Supplementary note: Single and paired mutations at the modelled interface between an antibody Fv and a helix-turn-helix protein

The target was a helix-turn-helix protein from Promicromonospora, and the sequence used may be one domain of it. The binder was an antibody Fv of 223 residues, made of a heavy chain variable domain (VH) and a light chain variable domain (VL). Residues were numbered sequentially along each chain.

Target sequence: MSDGQLRRMTGSEVWCAREALGLERSDLGRLLGNRAEIVRDWERGKLNVPFRVREQMDELEAITAKEVERLTADLRQMPQPVVVVYSDKEPQPPAVARFGVRWWRTVAARAAGNVPGTRIGTTSEIDSIGHES

Starting design, VH and VL: VH: QVQLQESGAEVMKPGASVKISCKATGYSLTIYIIEWVKQRPGHGLEWIGEILPSDGETYYNEKFKGKATFTADTSSNTAYMQLSSLTSEDSAVYYCARGRSFIDYWGQGTTLTVSS VL: DIELTQSPATLSVTPGDSVSLSCRASQSVLTLLHWYQQKSHESPRLLIKYDNKLESGIPSRFSGSGSGTDFTLSINSVETEDFGMYFCQQTLVPPFTFGGGTKLEIK

Predicted structure:
Amino acid sequence: MSDGQLRRMTGSEVWCAREALGLERSDLGRLLGNRAEIVRDWERGKLNVPFRVREQMDELEAITAKEVERLTADLRQMPQPVVVVYSDKEPQPPAVARFGVRWWRTVAARAAGNVPGTRIGTTSEIDSIGHES
Amino acid sequence: QVQLQESGAEVMKPGASVKISCKATGYSLTIYIIEWVKQRPGHGLEWIGEILPSDGETYYNEKFKGKATFTADTSSNTAYMQLSSLTSEDSAVYYCARGRSFIDYWGQGTTLTVSS
Amino acid sequence: DIELTQSPATLSVTPGDSVSLSCRASQSVLTLLHWYQQKSHESPRLLIKYDNKLESGIPSRFSGSGSGTDFTLSINSVETEDFGMYFCQQTLVPPFTFGGGTKLEIK
């Protein structure tokens, strides 16, 4: 742990971290128990970012990194690696429903970057590939 | 080495106010949050709220808003909680505690008895 | 408010037994769930932070597991000094609530 100094995140730090995770403001709000308007006000500097948000964001980063590692390992075991992604309007696995479809696309993109040849697509897109290739 | 020393036990009448102190030694008060927690005899722990002593920002559990007021004096390395308009339901042990997310050090507790 | 429900309320065991204490959250708290021990007439003491990370100085017979809404504190081979109250706390969403506690007592 660095010097032990207690420092809030800036609104820009929250904004950058949220976008890097692929979380909409409403997703981050829901995950941290705040409305999307409160997250917006943090990011725009209208409200101070609560001190605890830094550790909450760090934990979200750790959860995301762990999911990327798990997905990367799964893809490496597949002869033809494929990741399914989702729209808001179709059934989603529990983790995707919890964190959001944009977050999952972020996870998918990071994991695919680790495994050359990985295809990413919706269920219908992947079914089409399997039928024609 | 790190220690949070609370002020001593208090016996108060209904309607009065009391101020509990929490003196930190072994570290600077400004580098952690101070949490305040209530425990009634035989009950669990109840989060009252917290203060960030470096800038004085406070957060209160809605249940204790208007009941509890937090302050801190960084020059004396001491945090304070004032409880106002005391009732018998305020009889409890009150802890100050140190944390950033989890609590790593607790004061010894201040027993408050409110009786007529 | 996030409710944390601890079960059982009381657990009577003989030293040497292995036990598990449950903490269930009314909604996901990610991994921001911490465990404390409180012995009679003492202040609470941190055991486990962030779900499963053992605090420095705590015996390795203590461990935490779970995620989201269901969390477990495990004690492998209970010792006489382990009897007392155990509380979980979530620190994701204010108010940062505690569970009602589990009393671990000698059978």

Structures and outcomes alike were computed, not measured: every effect on binding was inferred from how a structure prediction model scored the interface. In the modelled complex, the Fv sat across target helix residues between Leu31 and Ile63, with Arg98 and Phe99 alongside, and across the N-terminal loop from Ser2 to Arg8. VH covered the loop and the near end of the helical surface. Its Glu57 and Asp55 (CDR-H2) formed salt bridges with target Arg8, its Glu35 and Glu50 did so with target Arg52, and its Arg100 (CDR-H3) packed on target Leu6 and Phe51. VL covered the helices. Its Leu30 (CDR-L1) packed on target Leu60, Ile63 and Phe99, its Thr31 hydrogen-bonded to target Glu59, and its Tyr50 (CDR-L2) hydrogen-bonded to target Glu55. Each design below was compared with the template, meaning the best design up to that point.

The first design carried VH Leu52 to Ala (CDR-H2) and VL Val93 to Ile (CDR-L3). With both mutations engineered in, the target was predicted to find the binder a tighter partner, and this design became the template. VH Leu52 had packed on target Leu6, whereas Ala52 packed on target Phe51. VL Val93 had made only slight contact with target Leu32 and Gly33, and Ile93 packed on both. The larger nonpolar side chain of isoleucine may have filled that site better, but the two mutations were not separated.

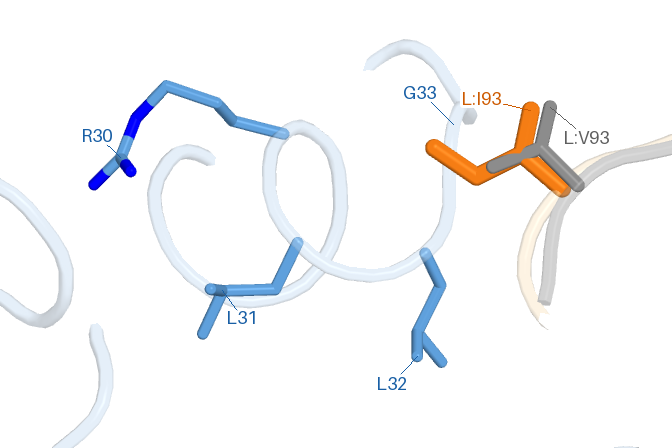
VL Val93 to Ile, with the old side chain in gray, the new one in orange and target residues Arg30, Leu31, Leu32 and Gly33 in blue. Dashes in these pictures mark polar contacts in a single prediction; the text goes by what most predictions agree on, which may be fewer bonds.

The next design combined VH Tyr32 to Leu (CDR-H1) with VH Tyr59 to Arg (CDR-H2). Probably, this pair left the binder holding the target about as tightly as before, and the template was kept. Residue 32 touched target Leu6 only lightly in either form. Tyr59 had packed on target Pro50, while Arg59 placed a positive charge close to that of target Arg52. Elsewhere, VH Glu57 gained packing on target Phe51 and VH Arg100 gained a salt bridge with target Glu55, which may have offset the unfavorable charge.

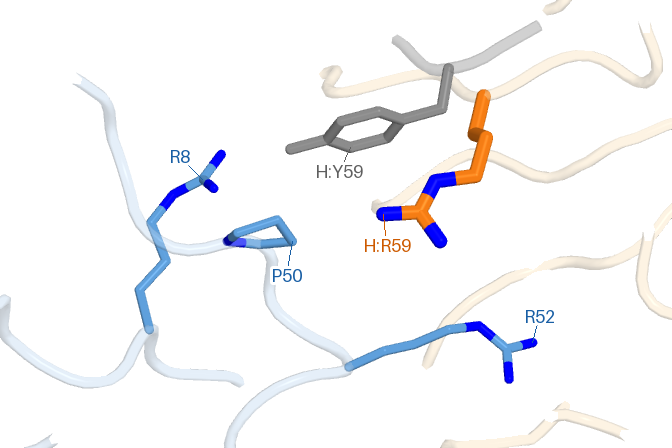
VH Tyr59 to Arg, shown with target residues Arg8, Pro50 and Arg52.

VH Ser101 to Arg (CDR-H3) was then modelled alone. The binder bearing it was predicted to engage the target far less tightly than the template did, and it was not carried forward. The backbone of Ser101 had hydrogen-bonded to target Arg52 and Glu55. With arginine there, the model settled on no reliable placement for the residue. A likely reason is that a long, positively charged side chain was poorly suited to a site beside target Arg52.

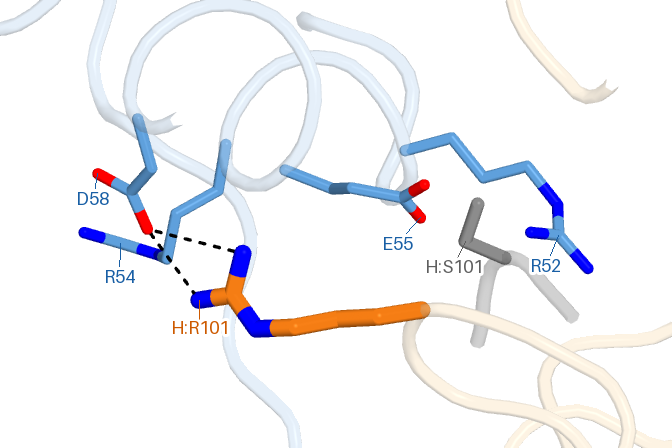
VH Ser101 to Arg, shown with target residues Arg52, Arg54, Glu55 and Asp58.

In VL, Thr31 to Gly (CDR-L1) was tested by itself. It would seem that this mutation left affinity for the target lower, by prediction, and the template stood. Thr31 had hydrogen-bonded to target Glu59. Glycine has no side chain with which to make that bond, which probably explains the loss, although the position of Gly31 was itself modelled without confidence.

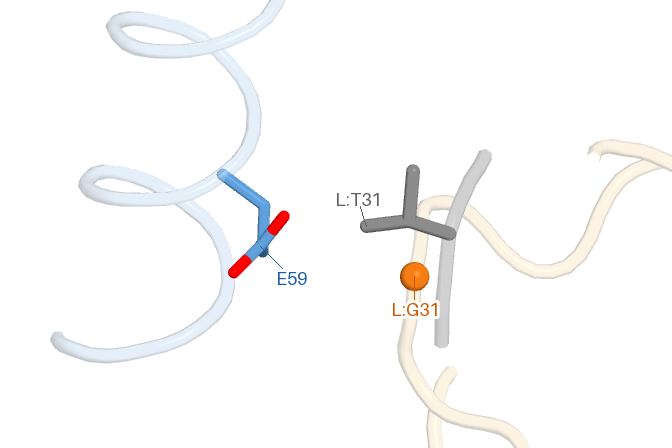
VL Thr31 to Gly, shown with target residue Glu59.

Another VH pair followed: Ile33 to Pro (CDR-H1) and Ser54 to Arg (CDR-H2). With these engineered in, the target was expected to find the binder a much looser partner, and the template was unchanged. Ile33 had lightly touched target Leu6 and Phe51, and Ser54 had lightly touched Phe51. Neither replacement was placed with confidence. Charged arginine may have fitted poorly beside nonpolar Phe51, but the share of each mutation could not be told apart.

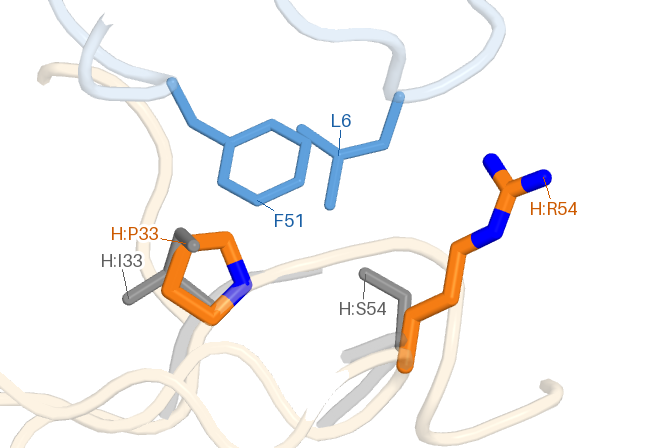
VH Ser54 to Arg and Ile33 to Pro, laid onto the earlier design's pose, with target residues Leu6 and Phe51.

VH Glu57 to Lys (CDR-H2) was next combined with VL Thr91 to Val (CDR-L3). Probably, the two together left the binder holding the target far less tightly, so the design was set aside. Glu57 had formed a salt bridge with target Arg8, while VL Thr91 had only grazed target Arg52 and Gln56. Neither new residue had a dependable modelled position. Lysine would have set a positive charge against Arg8, a plausible cause of the loss, though this pair alone could not show it.

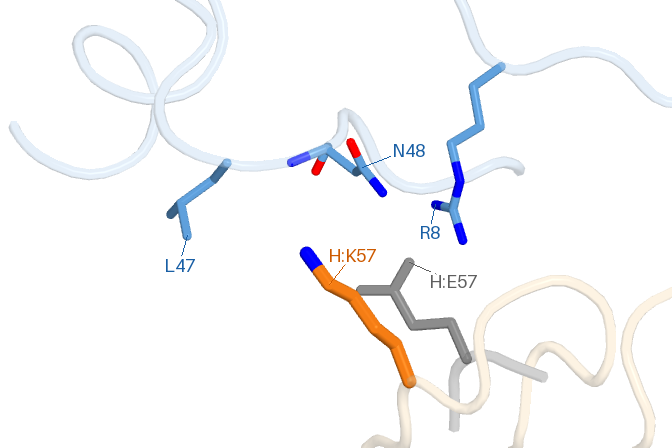
VH Glu57 to Lys, shown with target residues Arg8, Leu47 and Asn48.

The following design joined VH Ala52 to Leu, which restored the starting residue, with VL Thr31 to Ile. The binder bearing both was predicted to engage the target far less tightly than the template did, and it was rejected. Ala52 had packed on target Phe51, and Thr31 had hydrogen-bonded to target Glu59. Neither replacement was confidently placed. The isoleucine side chain cannot form the hydrogen bond that threonine made, which may have contributed, but the effect of Leu52 was not isolated.

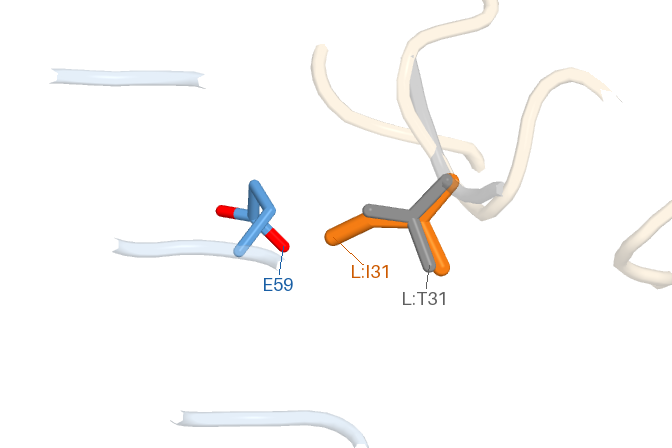
VL Thr31 to Ile, laid onto the earlier design's pose, with target residue Glu59.

VH Glu57 to Lys was then modelled without a partner. It would seem that this mutation left affinity for the target much lower, again by prediction, and the template remained. The salt bridge with target Arg8 was replaced by a lysine of uncertain position. Because the single mutation was enough for a large predicted loss, like charges at Arg8 became the more likely explanation for the earlier pair as well.

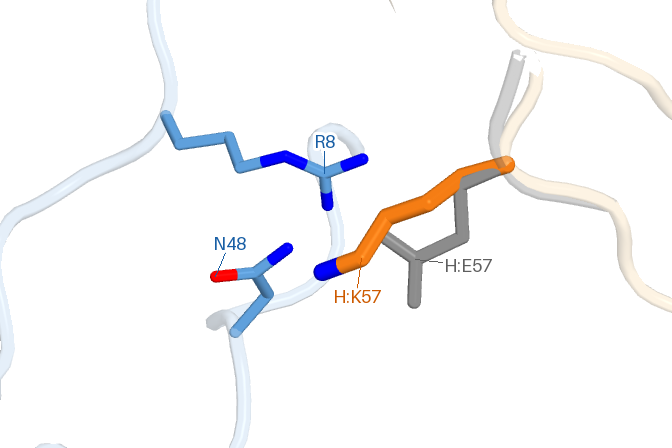
VH Glu57 to Lys as a single mutation, laid onto the earlier design's pose, with target residues Arg8 and Asn48.

VH Tyr59 to Asn and VH Ser101 to Gly were made together. With both engineered in, the target was expected to find the binder an essentially unchanged partner, and the template was retained. Asn59 lost the packing on target Pro50, and Gly101 lost the backbone hydrogen bonds to target Arg52 and Glu55. VL Ile93 also stopped packing on target Leu32. The contacts did not explain why so many losses cost so little.

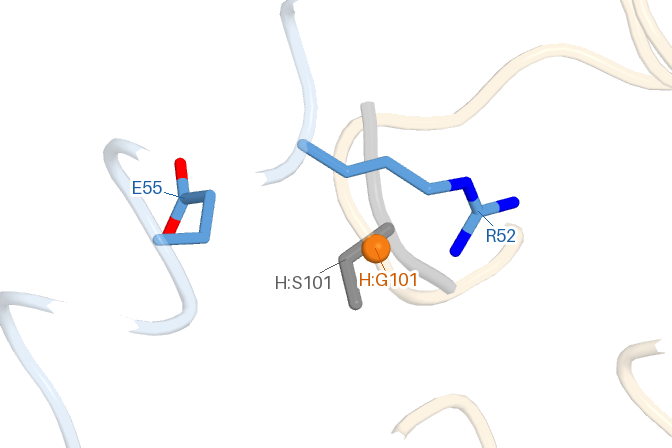
VH Ser101 to Gly, shown with target residues Arg52 and Glu55.

VL Pro94 to Leu (CDR-L3) was tested alone. Probably, this mutation left the binder holding the target more tightly, and the design became the new template. Pro94 had made no lasting contact with the target, whereas Leu94 packed on target Arg52. The packing of VL Ile93 on target Leu32 was lost in the same model. The larger leucine side chain may have covered the aliphatic part of Arg52, outweighing that loss.

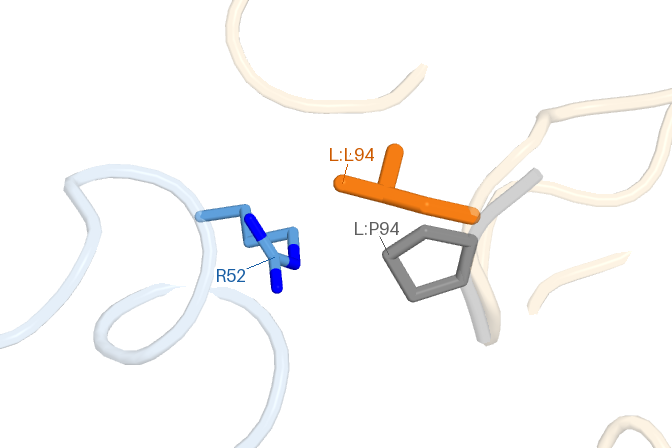
VL Pro94 to Leu, shown with target residue Arg52.

VH Ile31 to Arg (CDR-H1) was also a single mutation. The binder bearing it was predicted to engage the target more tightly than the template did, and it was carried forward. Ile31 had packed on target Gln5. The Arg31 side chain instead hydrogen-bonded to the backbone of target Asp3, and VL Leu30 gained packing on target Ile63. A polar, positively charged side chain probably suited this polar stretch of loop better than isoleucine did.

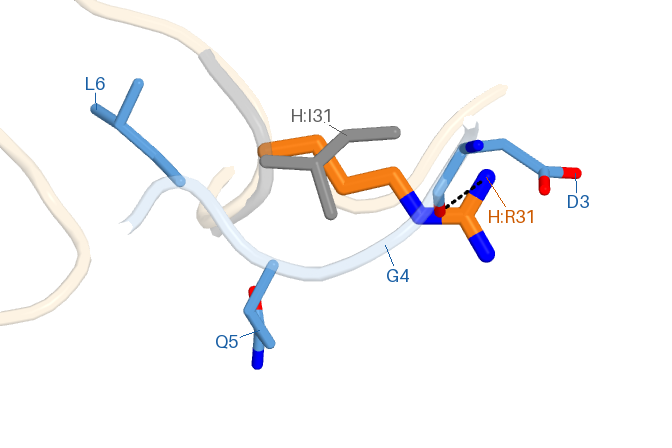
VH Ile31 to Arg, shown with target residues Asp3, Gly4, Gln5 and Leu6.

VH Glu57 to Thr was then paired with VL Ser28 to Asp (CDR-L1). It would seem that the two together left affinity for the target higher, as modelled, and this design became the template. Thr57 exchanged the salt bridge with target Arg8 for a hydrogen bond to the same residue. VL Ser28 had barely reached target Arg98, and Asp28 formed a salt bridge with it. The new pairing of opposite charges may have driven the gain, but neither mutation was tested alone.

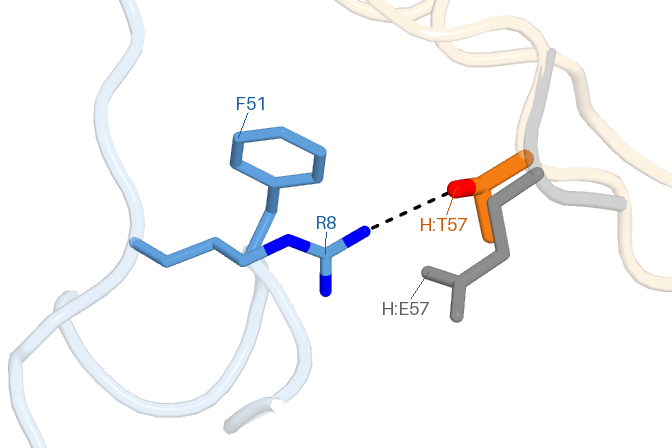
VH Glu57 to Thr, shown with target residues Arg8 and Phe51.

VH Arg100 to Leu (CDR-H3) was combined with VL Leu30 to Val (CDR-L1). With this pair engineered in, the target was predicted to find the binder a far looser partner, and the template was kept. The Arg100 side chain had hydrogen-bonded to the backbone of target Ser2 and Gly4 and packed on Leu6 and Glu55. Leu100 kept the packing, and its backbone bonded to target Arg52, but its nonpolar side chain could not replace the bonds to the loop. VL Val30 made only slight contact where Leu30 had packed on target Leu60, Ile63 and Phe99. The whole pose shifted: VH Glu50 gained a salt bridge with target Arg52, while VH Ile33 and Ser101 lost packing. The two mutations could not be weighed separately.

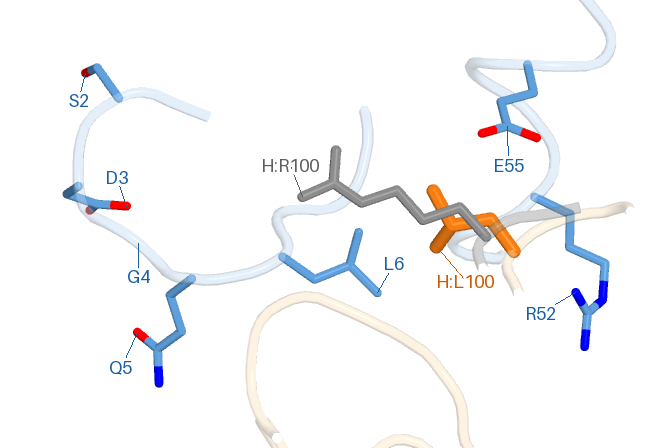
VH Arg100 to Leu, shown with target residues Ser2, Asp3, Gly4, Gln5, Leu6, Arg52 and Glu55.

VH Tyr32 to Asp was made with VL Leu32 to Tyr (CDR-L1). Probably, this pair left the binder holding the target far less tightly, and it was not adopted. VH Tyr32 had hydrogen-bonded to target Asp3, whereas Asp32 only brushed target Leu6. VL Tyr32 gained side-chain hydrogen bonds to the backbone of target Glu55 and Gln56, and packed on Gln56 and Glu59. VH Thr30 and Arg100 also gained bonds, to target Leu6 and Glu55, but Arg100 lost its bond to Gly4 and Ser101 its packing on Glu55. A negative charge near target Asp3 may have been unfavorable, though the pair left the cause unresolved.

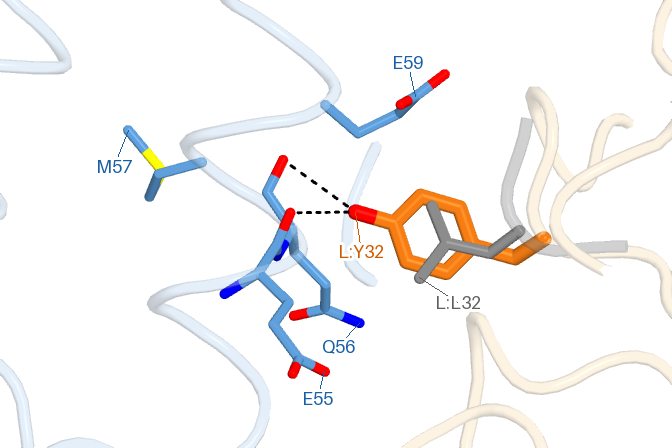
VL Leu32 to Tyr, shown with target residues Glu55, Gln56, Met57 and Glu59.

The last design held VH Ser54 to Gly (CDR-H2) and VL Leu92 to Ile (CDR-L3). The binder bearing both was predicted to engage the target about as tightly as the template did, so the template stood. Ser54 had only skimmed target Leu6 and Phe51, and Gly54 made no lasting contact. VL Ile92 kept both the backbone hydrogen bond to target Gln56 and the packing on it, as expected for a nonpolar side chain of the same size. VL Ile93 regained packing on target Leu32.

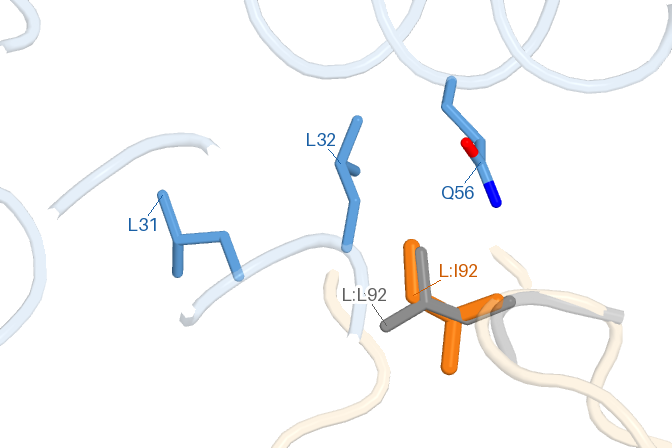
VL Leu92 to Ile, shown with target residues Leu31, Leu32 and Gln56.

The best design overall was therefore the one that had gained VH Thr57 and VL Asp28. Relative to the start, it carried VH Ile31 to Arg, Leu52 to Ala and Glu57 to Thr, and VL Ser28 to Asp, Val93 to Ile and Pro94 to Leu. It was predicted to bind far better than the starting design, with a confidently modelled interface.

Final design, VH and VL: VH: QVQLQESGAEVMKPGASVKISCKATGYSLTRYIIEWVKQRPGHGLEWIGEIAPSDGTTYYNEKFKGKATFTADTSSNTAYMQLSSLTSEDSAVYYCARGRSFIDYWGQGTTLTVSS VL: DIELTQSPATLSVTPGDSVSLSCRASQDVLTLLHWYQQKSHESPRLLIKYDNKLESGIPSRFSGSGSGTDFTLSINSVETEDFGMYFCQQTLILPFTFGGGTKLEIK

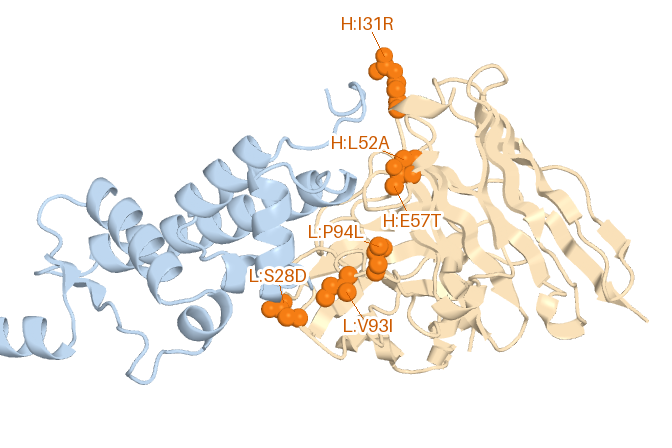
The whole final complex, with the target in pale blue, the binder in pale orange and the side chains that differ from the start as orange spheres.

Taken together, the predictions favored a binder that met the target's charged residues with opposite charge or a polar partner, and its nonpolar patches with fitted nonpolar side chains. At target Arg8, VH position 57 favored glutamate or threonine, and lysine was predicted to be costly even alone. VH Asp55 also paired with Arg8, but was never varied. Along the N-terminal loop, VH Arg31 was favored over isoleucine. VH Arg100 appeared valuable for its side-chain bonds to the loop backbone, although it was changed only alongside VL Leu30. VH position 32 tolerated leucine in one pair, while aspartate appeared in a pair with a large predicted loss.

Over the helices, VL position 31 favored threonine, which can hydrogen-bond to target Glu59; glycine was predicted to be worse, and isoleucine came within a far worse pair. VL Leu94 was favored for packing on target Arg52, and VL Ile93 and Asp28 each came in with a favorable pair. VL position 92 appeared to accept leucine or isoleucine. At VH position 101, beside target Arg52, serine or glycine was compatible with binding as modelled, while arginine was to be avoided. VH position 59 seemed permissive, since arginine and asparagine each appeared in pairs predicted to be neutral. VH position 52 was less clear: alanine arrived in a favorable pair and the return to leucine in an unfavorable one, so small size there was only tentatively supported.